The starting design was a 68-residue minibinder that rested its helices and a long loop against the strands and loops of its target, the probable chemoreceptor glutamine deamidase CheD from Burkholderiales. Every structure and binding outcome described here was computed, not measured.

Target sequence: MRAAHLHGHTRGGKPPGPTDLVLQPGEYAVADHHHRILTLLGSCVSITLWHPGRRIGAMSHFLVPSRSAREPVTQAMALDAHYGDEALALMLRGLARRGVSPQACEAKIFGGGDMFPTVPAQGPSVGRRNGEAARCLLQAHGIPVRSESLFGTGHRKIIFDVASGHVWSHQARRAGMGGAA

Starting design: MSEEVRAILRRIQELYRQALEEPNGEFLSPPGGPKSPAEQLNDLVESSYFNNPEFARLLREGKIRLYL

Backbone model:
């Protein structure tokens, strides 16, 4: 038996559990069923991809839909997960390197929150543009979207449990009491 | 950039870190209780935009960026 998995002798140590991968804005990850992938989203968007049979997944945290049309990606330019289209390309490449077909994955989309709810807007917010871009990108790649948690007001914390494919999502909002301050 | 805006940005970064690292059961506070780091972050971003014209201008001009 794996006696080396015996926890330390301190009462303060936590039992072993899944390994958490924290994504910063503009990052992505590909991970197996031993991992959870988590981030905090404002107007940015995460796409999760999950392969049920292999229990392998990917997640991104992108900031804007794409690069400027005047600066297309070239062979000399590395893909950058700050951009939604490039983030998805990176996720799909990472999954392909593990033998996972994009068409066998389930997608979910999160984020696109309004961080300035009291400011009158002219046109679609950054969050709206990012959420719509994620929908369009997944449709263009033929990847089915199982669920969405998009828009609304305030930050979202999300946790993608790669073992189960479940994504826990909570959106922080201001308290309902105007005088509580 | 003024020291007031720098202080706002430092506070935003600290609240973002706290919200990311906070145990999941404490992400949202109950009504009437102390606000969570994520709730404080929402309040700080909105109030700073409304109440600090330099902060709002720098954001609109793209001279500062928030983790969103």
């Amino acid at each position: 038996m794996r006696a080396a998995h015996l926890h330390g002798h301190t009462r303060g140590g936590k039992p072993p559990g899944p390994t958490d991968l924290v994504l910063q804005p503009g990052e992505y990850a590909v991970a197996d069923h031993h991992h959870r992938i988590l981030t905090l989203l404002g107007s940015c968007v995460s796409i999760t991809l999950w392969h049920p049979g292999r229990r392998i997944g990917a997640m991104s945290h992108f900031l804007v839909p794409s690069r400027s049309a005047r600066e297309p990606v070239t062979q000399a330019m590395a893909l950058d997960a700050h951009y939604g289209d490039e983030a998805l390309a990176l996720m799909l490449r990472g999954l392909a390197r593990r033998g996972v077909s994009p068409q066998a994955c389930e997608a979910k989309i999160f984020g696109g929150g309004d961080m300035f709810p009291t400011v009158p807007a002219q046109g679609p917010s950054v969050g709206r543009r990012n959420g719509e871009a994620a929908r369009c990108l997944l449709q263009a790649h033929g990847i089915p979207v199982r669920s969405e948690s998009l828009f609304g007001t305030g930050h979202r914390k999300i946790i993608f449990d790669v073992a189960s494919g479940h994504v826990w999502s909570h959106q922080a909002r201001r308290a309902g009491m105007g005088g509580a301050a | 950039m003024s020291e007031e805006v720098r202080a706002i940005l430092r506070r935003i970064q600290e609240l973002y870190r706290q919200a990311l690292e906070e145990p999941n059961g404490e992400f949202l506070s109950p009504p009437g209780g102390p606000k969570s780091p994520a709730e404080q972050l929402n309040d700080l971003v909105e109030s700073s935009y409304f109440n600090n014209p330099e902060f709002a201008r720098l954001l609109r001009e793209g001279k500062i960026r928030l983790y969103l």

From the binder's first helix, Tyr16 and Leu20 covered a patch around target Leu40, which Phe27 also reached from the following loop. On the second helix, Asn42 hydrogen-bonded to target His155, Glu46 formed a salt bridge with target Arg174, and Val45 and Tyr49 lay against target Phe116. Each round altered the best design so far, called the parent.

Carrying tyrosine in place of Glu39, alanine in place of Asn42 and phenylalanine in place of Tyr67, the binder of round 1 formed a predicted interaction that roughly matched the parent's. Alanine could not make asparagine's side-chain hydrogen bonds, but without a reliable pose the even result went unexplained. The parent stayed.

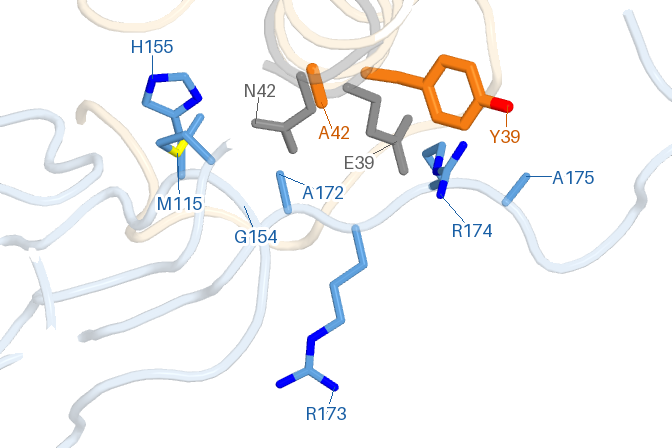
Alanine in place of Asn42 and tyrosine in place of Glu39 are overlaid on the parent's pose, with old side chains gray, new ones orange and target residues, including His155 and Ala172, blue. Each close-up shows one of several predicted models, with close polar atoms joined by dashes; only those that persist from model to model count as bonds in the text.

Versus the parent, the round 2 variant, with tryptophan in place of Leu20 and glutamine in place of Glu46, was predicted to be the weaker binder. It could not be placed with confidence. Tryptophan may have crowded target Val22, Thr39 and Leu40, while neutral glutamine could not keep the salt bridge.

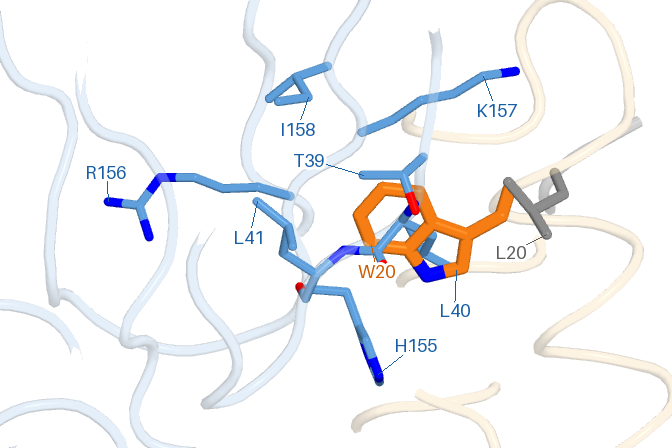
Tryptophan in place of Leu20 is overlaid on the parent's pose near target Thr39, Leu40 and Lys157.

Round 3 put arginine in place of Leu28, and modelled binding moved downward from the parent's. This loop leucine had rested on target His170 and Ala172. No dependable pose emerged, but a long, charged side chain may have suited that contact poorly.

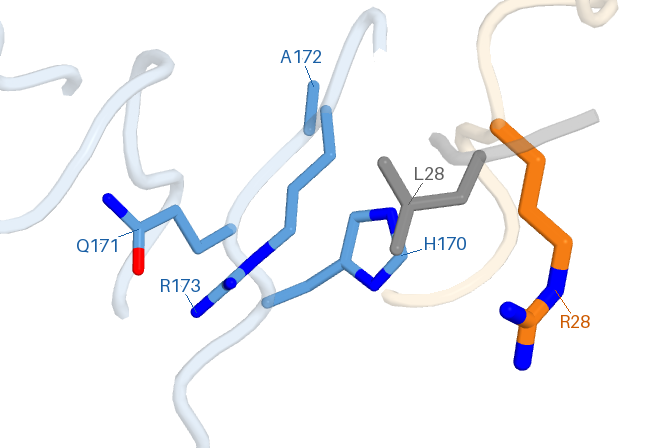
Arginine in place of Leu28 appears beside target His170 and Ala172.

Round 4 evaluated tyrosine in place of Leu28, and the result was a looser predicted binder than the parent. The pose was again uncertain. Since both a charged and an aromatic replacement lost ground, the site seemed to prefer leucine's smaller aliphatic shape.

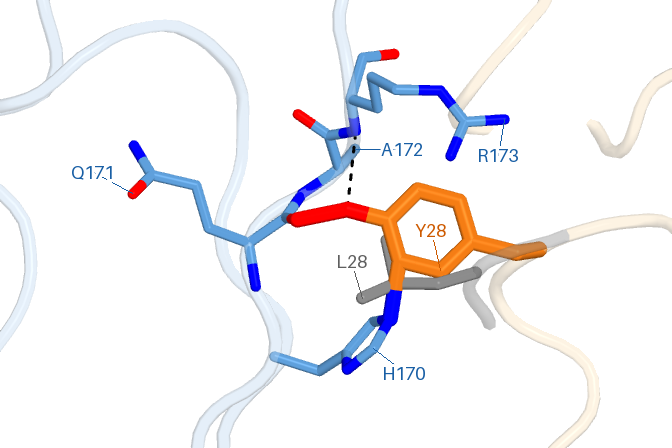
Tyrosine in place of Leu28 appears beside target His170 and Ala172.

Carrying arginine in place of Tyr16, proline in place of Asn24 and leucine in place of Arg65, the binder of round 5 formed a far stronger predicted interaction than the parent, and replaced it. Arg16 still lay against target Leu40, though without tyrosine's hydrogen bond, and Pro24 gave up a hydrogen bond to target Lys157. In the fourth helix, where arginine had found no steady partner, Leu65 met target Val126, and neighbouring Leu66 gained target Pro25 and Leu63. Added nonpolar contact may have outweighed the lost bonds, although no single substitution could be credited.

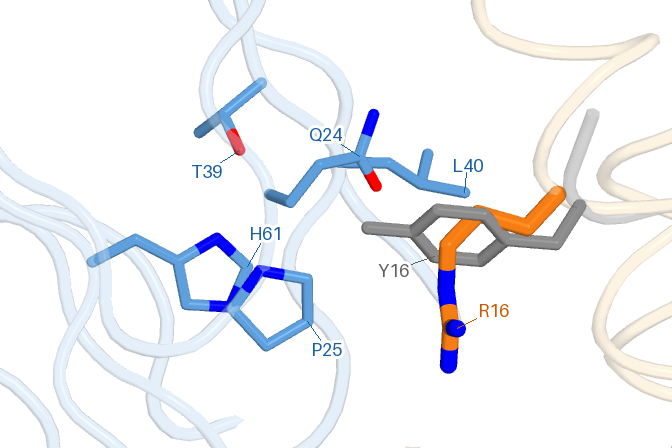
Arginine in place of Tyr16 is shown with target Pro25 and Leu40.

Against this parent, the round 6 variant, with aspartate in place of Asn42, was predicted to be much the weaker binder. Aspartate kept the hydrogen bonds to target His155 and added contact with target Arg174, but lost the bond to the backbone of target Ala172. Asparagine's amide can donate a hydrogen bond where a carboxylate cannot, which may have mattered. Because the alanine-bearing variant of round 1 had held level, however, the new charge was perhaps the greater problem.

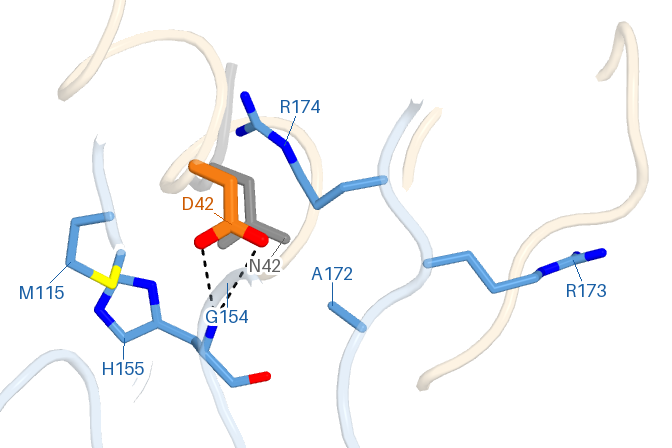
Aspartate in place of Asn42 is shown with target His155, Ala172 and Arg174.

After round 7 put leucine in place of Arg16, aspartate in place of Leu20 and tyrosine in place of Leu28, modelled binding fell far below the parent's. There was no trustworthy pose to inspect. A carboxylate would plausibly sit badly against target Val22 and Leu40, and the tyrosine had already been unfavourable alone.

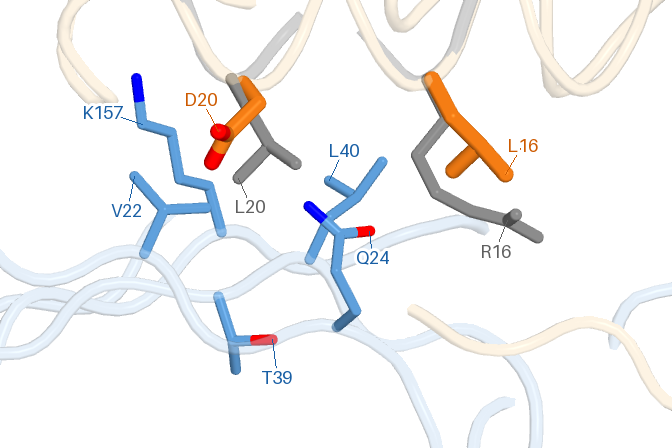
Aspartate in place of Leu20 and leucine in place of Arg16 are overlaid on the parent's pose near target Val22 and Leu40.

Round 8 tested alanine in place of Glu22 and glutamine in place of Phe50, giving a tighter predicted binder that became the parent. Binder position 22 held target Lys157 through its backbone, so alanine preserved that bond. Phe50 had leaned on target Thr118 and Val119, whereas glutamine hydrogen-bonded to the threonine, and binder Glu46 gained a bond to the same residue's backbone. A polar partner may have suited this target loop, though the two substitutions were not separated.

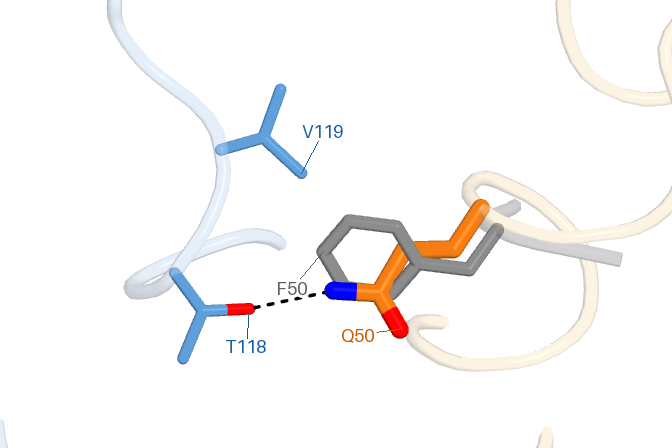
Glutamine in place of Phe50 appears beside target Thr118 and Val119.

With lysine in place of Ala19 and methionine in place of Gln50, the binder of round 9 formed a far weaker predicted interaction than the parent. Its pose was unresolved. Ala19 had nestled against target Leu40 and Lys157, where lysine would probably bring crowding and like charge, and methionine lacked glutamine's amide for bonding to target Thr118.

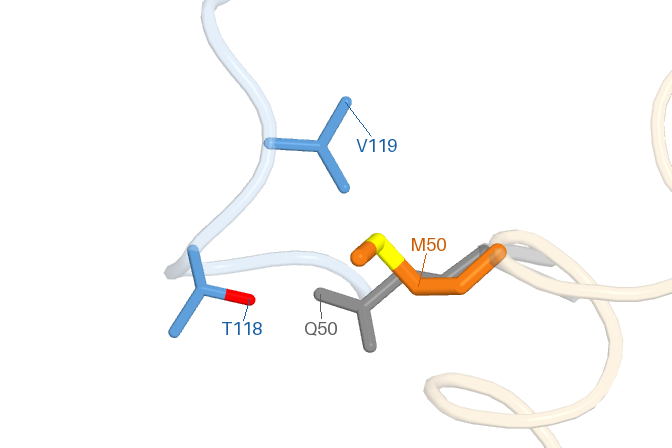
Methionine in place of Gln50 is overlaid on the parent's pose near target Thr118 and Val119.

Compared with the parent, the round 10 variant, with valine in place of Arg16, was expected to be the weaker binder. Valine still touched target Leu40, but both it and binder Leu66 were now out of contact with target Pro25. The position seemed to need a longer reach.

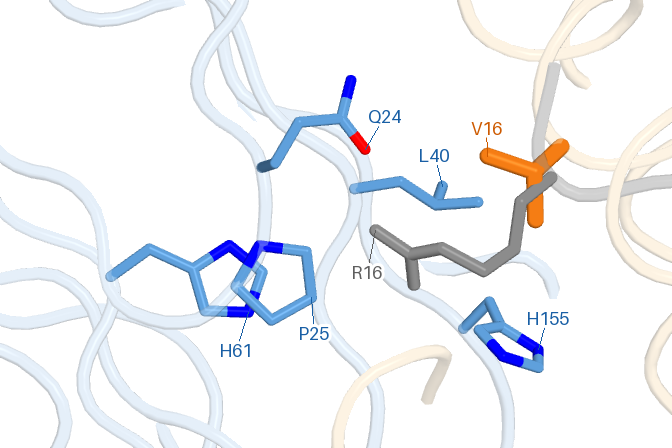
Valine in place of Arg16 is shown with target Pro25 and Leu40.

Round 11 introduced tryptophan in place of Ala19, phenylalanine in place of Glu39 and valine in place of Tyr49, and computed binding dropped steeply from the parent's. No reliable pose was obtained. Tryptophan may have overfilled alanine's space, and valine may have fallen short of target Phe116 and Val119, which the tyrosine ring had covered.

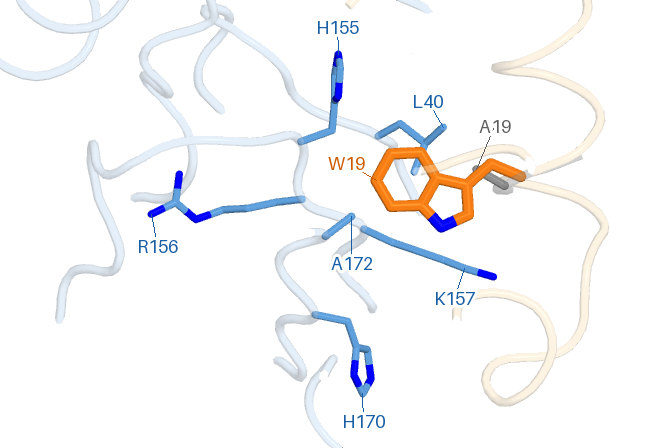
Tryptophan in place of Ala19 is shown with target Leu40, His155 and Lys157.

Under evaluation in round 12 were tyrosine in place of Glu39, serine in place of Gln50 and arginine in place of Leu65, and the result was a far looser predicted binder than the parent. Glu39 had only grazed the target, while Tyr39 hydrogen-bonded to target His170. The shorter Ser50, however, lost target Thr118, and binder Leu28, Asn42 and Glu46 all shed contacts. Position 65 made only glancing contact before and after. The new bonds apparently did not repay the scattered losses.

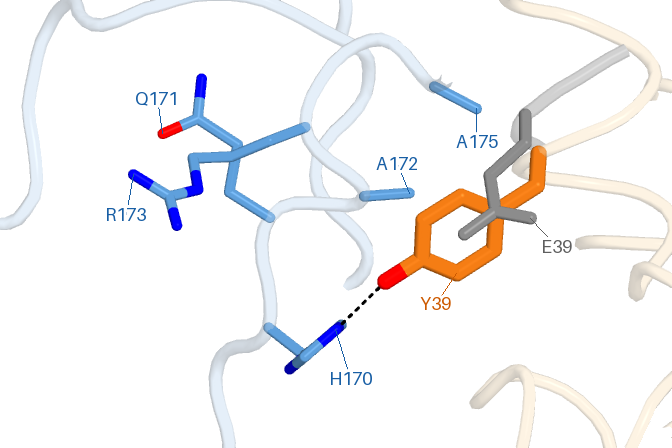
Tyrosine in place of Glu39 appears beside target His170 and Ala172.

Bearing tryptophan in place of Leu20 and lysine in place of Glu46, the binder of round 13 formed a much weaker predicted interaction than the parent. Its placement was uncertain, but besides the bulk tried in round 2, it would have set a positive charge where glutamate had paired with target Arg174.

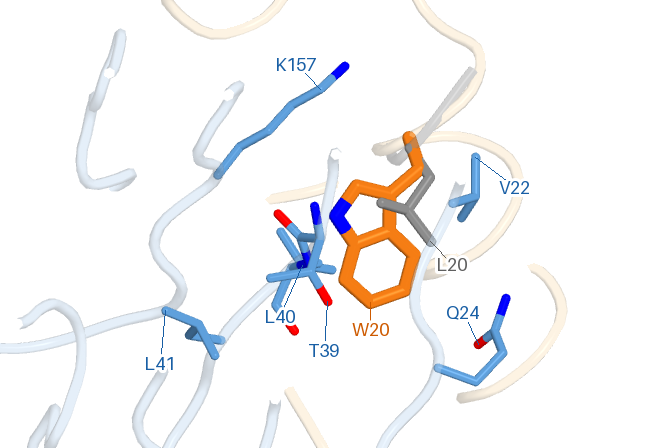
Tryptophan in place of Leu20 is overlaid on the parent's pose near target Val22, Thr39 and Leu40.

Versus the parent, the round 14 variant, with serine in place of Phe27, was predicted to be by far the weaker binder. The phenyl ring had spanned target Leu40, Lys157, Trp168, His170 and Ala172, whereas small, polar serine merely brushed the histidine. This lone substitution suggested that the ring anchored the binder's loop on the target's strands.

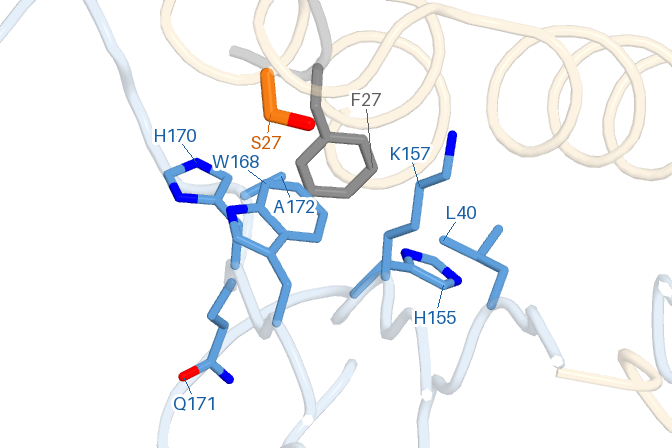
Serine in place of Phe27 is shown with target Leu40, Lys157, Trp168 and His170.

When round 15 put glutamate in place of Ala19 and arginine in place of Glu46, modelled binding moved sharply downward from the parent's. Glu19 added a hydrogen bond to target His155, but binder Phe27 lost target Leu40 and Trp168. Arg46 retained only target Pro117, forfeiting the salt bridge and the bonds to target Thr118. Either disturbance could have contributed.

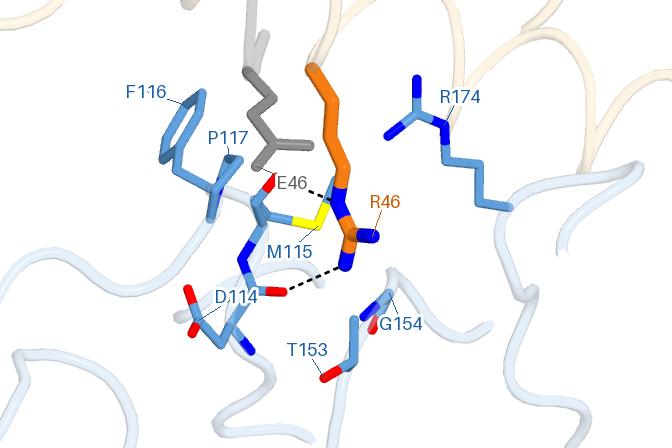
Arginine in place of Glu46 is shown with target Phe116, Pro117 and Arg174.

Round 16 examined glutamate in place of Arg16, isoleucine in place of Leu20 and arginine in place of Glu46, yielding a much looser predicted binder than the parent. The binder shifted on the target, with Glu16 missing target Pro25 and Ile20 missing target Thr39. Arg46 found the backbone of target Met115, seemingly a poor exchange for glutamate's salt bridge and hydrogen bonds.

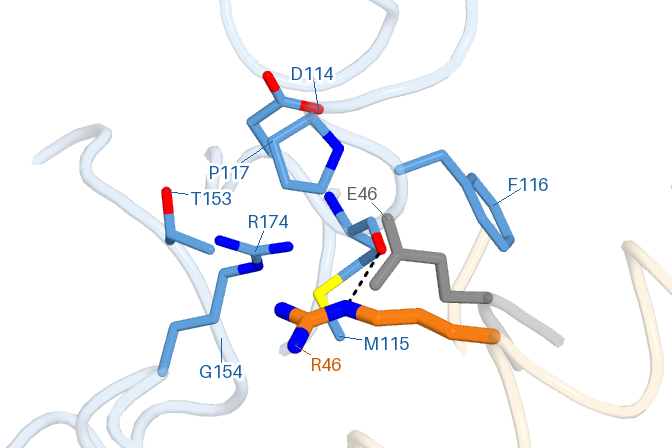
Arginine in place of Glu46 is shown with target Met115, Phe116 and Arg174.

Carrying leucine in place of Val45, the binder of round 17 formed a weaker predicted interaction than the parent. Both side chains met target Phe116, but with leucine the adjacent Glu46 no longer nestled against target Pro117 and Thr118. The extra bulk may have held that target loop away from the helix.

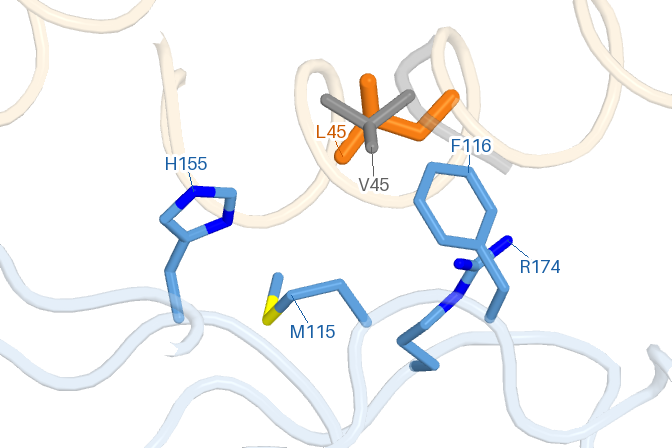
Leucine in place of Val45 appears beside target Met115 and Phe116.

Relative to the parent, the round 18 variant, with alanine in place of Leu59, was predicted to be the stronger binder, and it was kept. Alanine still touched target Phe116 from the third helix. The binder's terminal Leu68 now reached that ring too, and its backbone hydrogen-bonded to that of target Ser43. The smaller side chain may have made room for the chain's end to settle.

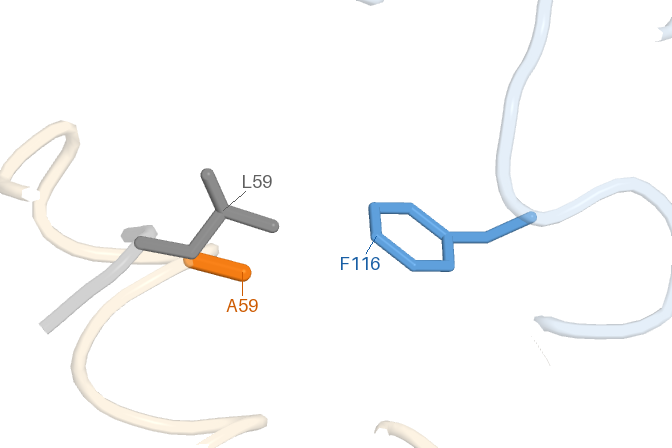
Alanine in place of Leu59 appears beside target Phe116.

This variant was the best overall, with a confidently modelled interface and far better predicted binding than the start. It carried Arg16, Ala22, Pro24, Gln50, Ala59 and Leu65 from rounds 5, 8 and 18.

Final design: MSEEVRAILRRIQELRRQALEAPPGEFLSPPGGPKSPAEQLNDLVESSYQNNPEFARLAREGKILLYL

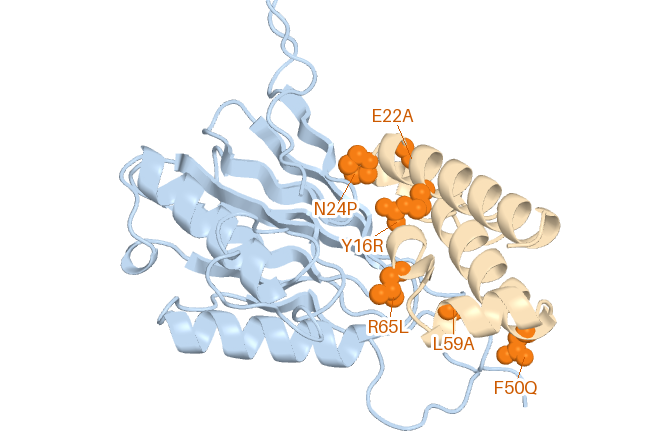
The final complex is shown with the target pale blue, the binder pale orange and the side chains that differ from the start as orange spheres.

The predictions favoured a binder that covered the target's strands around Leu40 with a long side chain at position 16, leucines at 20 and 28, and a phenyl ring at 27, probably with a small residue at 19. On the second helix they favoured neutral asparagine over aspartate at 42, glutamate at 46 facing target Arg174, and glutamine at 50 facing target Thr118. Around target Phe116 they preferred compact side chains, valine at 45 and alanine at 59, alongside the binder's Tyr49. Alanine at 22, proline at 24 and leucine at 65 accompanied gains, but like the preferences at 19, 20, 46, 49 and 50, they were tested only in combination. The changes to avoid, by these predictions, were a positive charge at 46, bulk or charge at 19, 20 and 28, a larger side chain at 45, and loss of the ring at 27.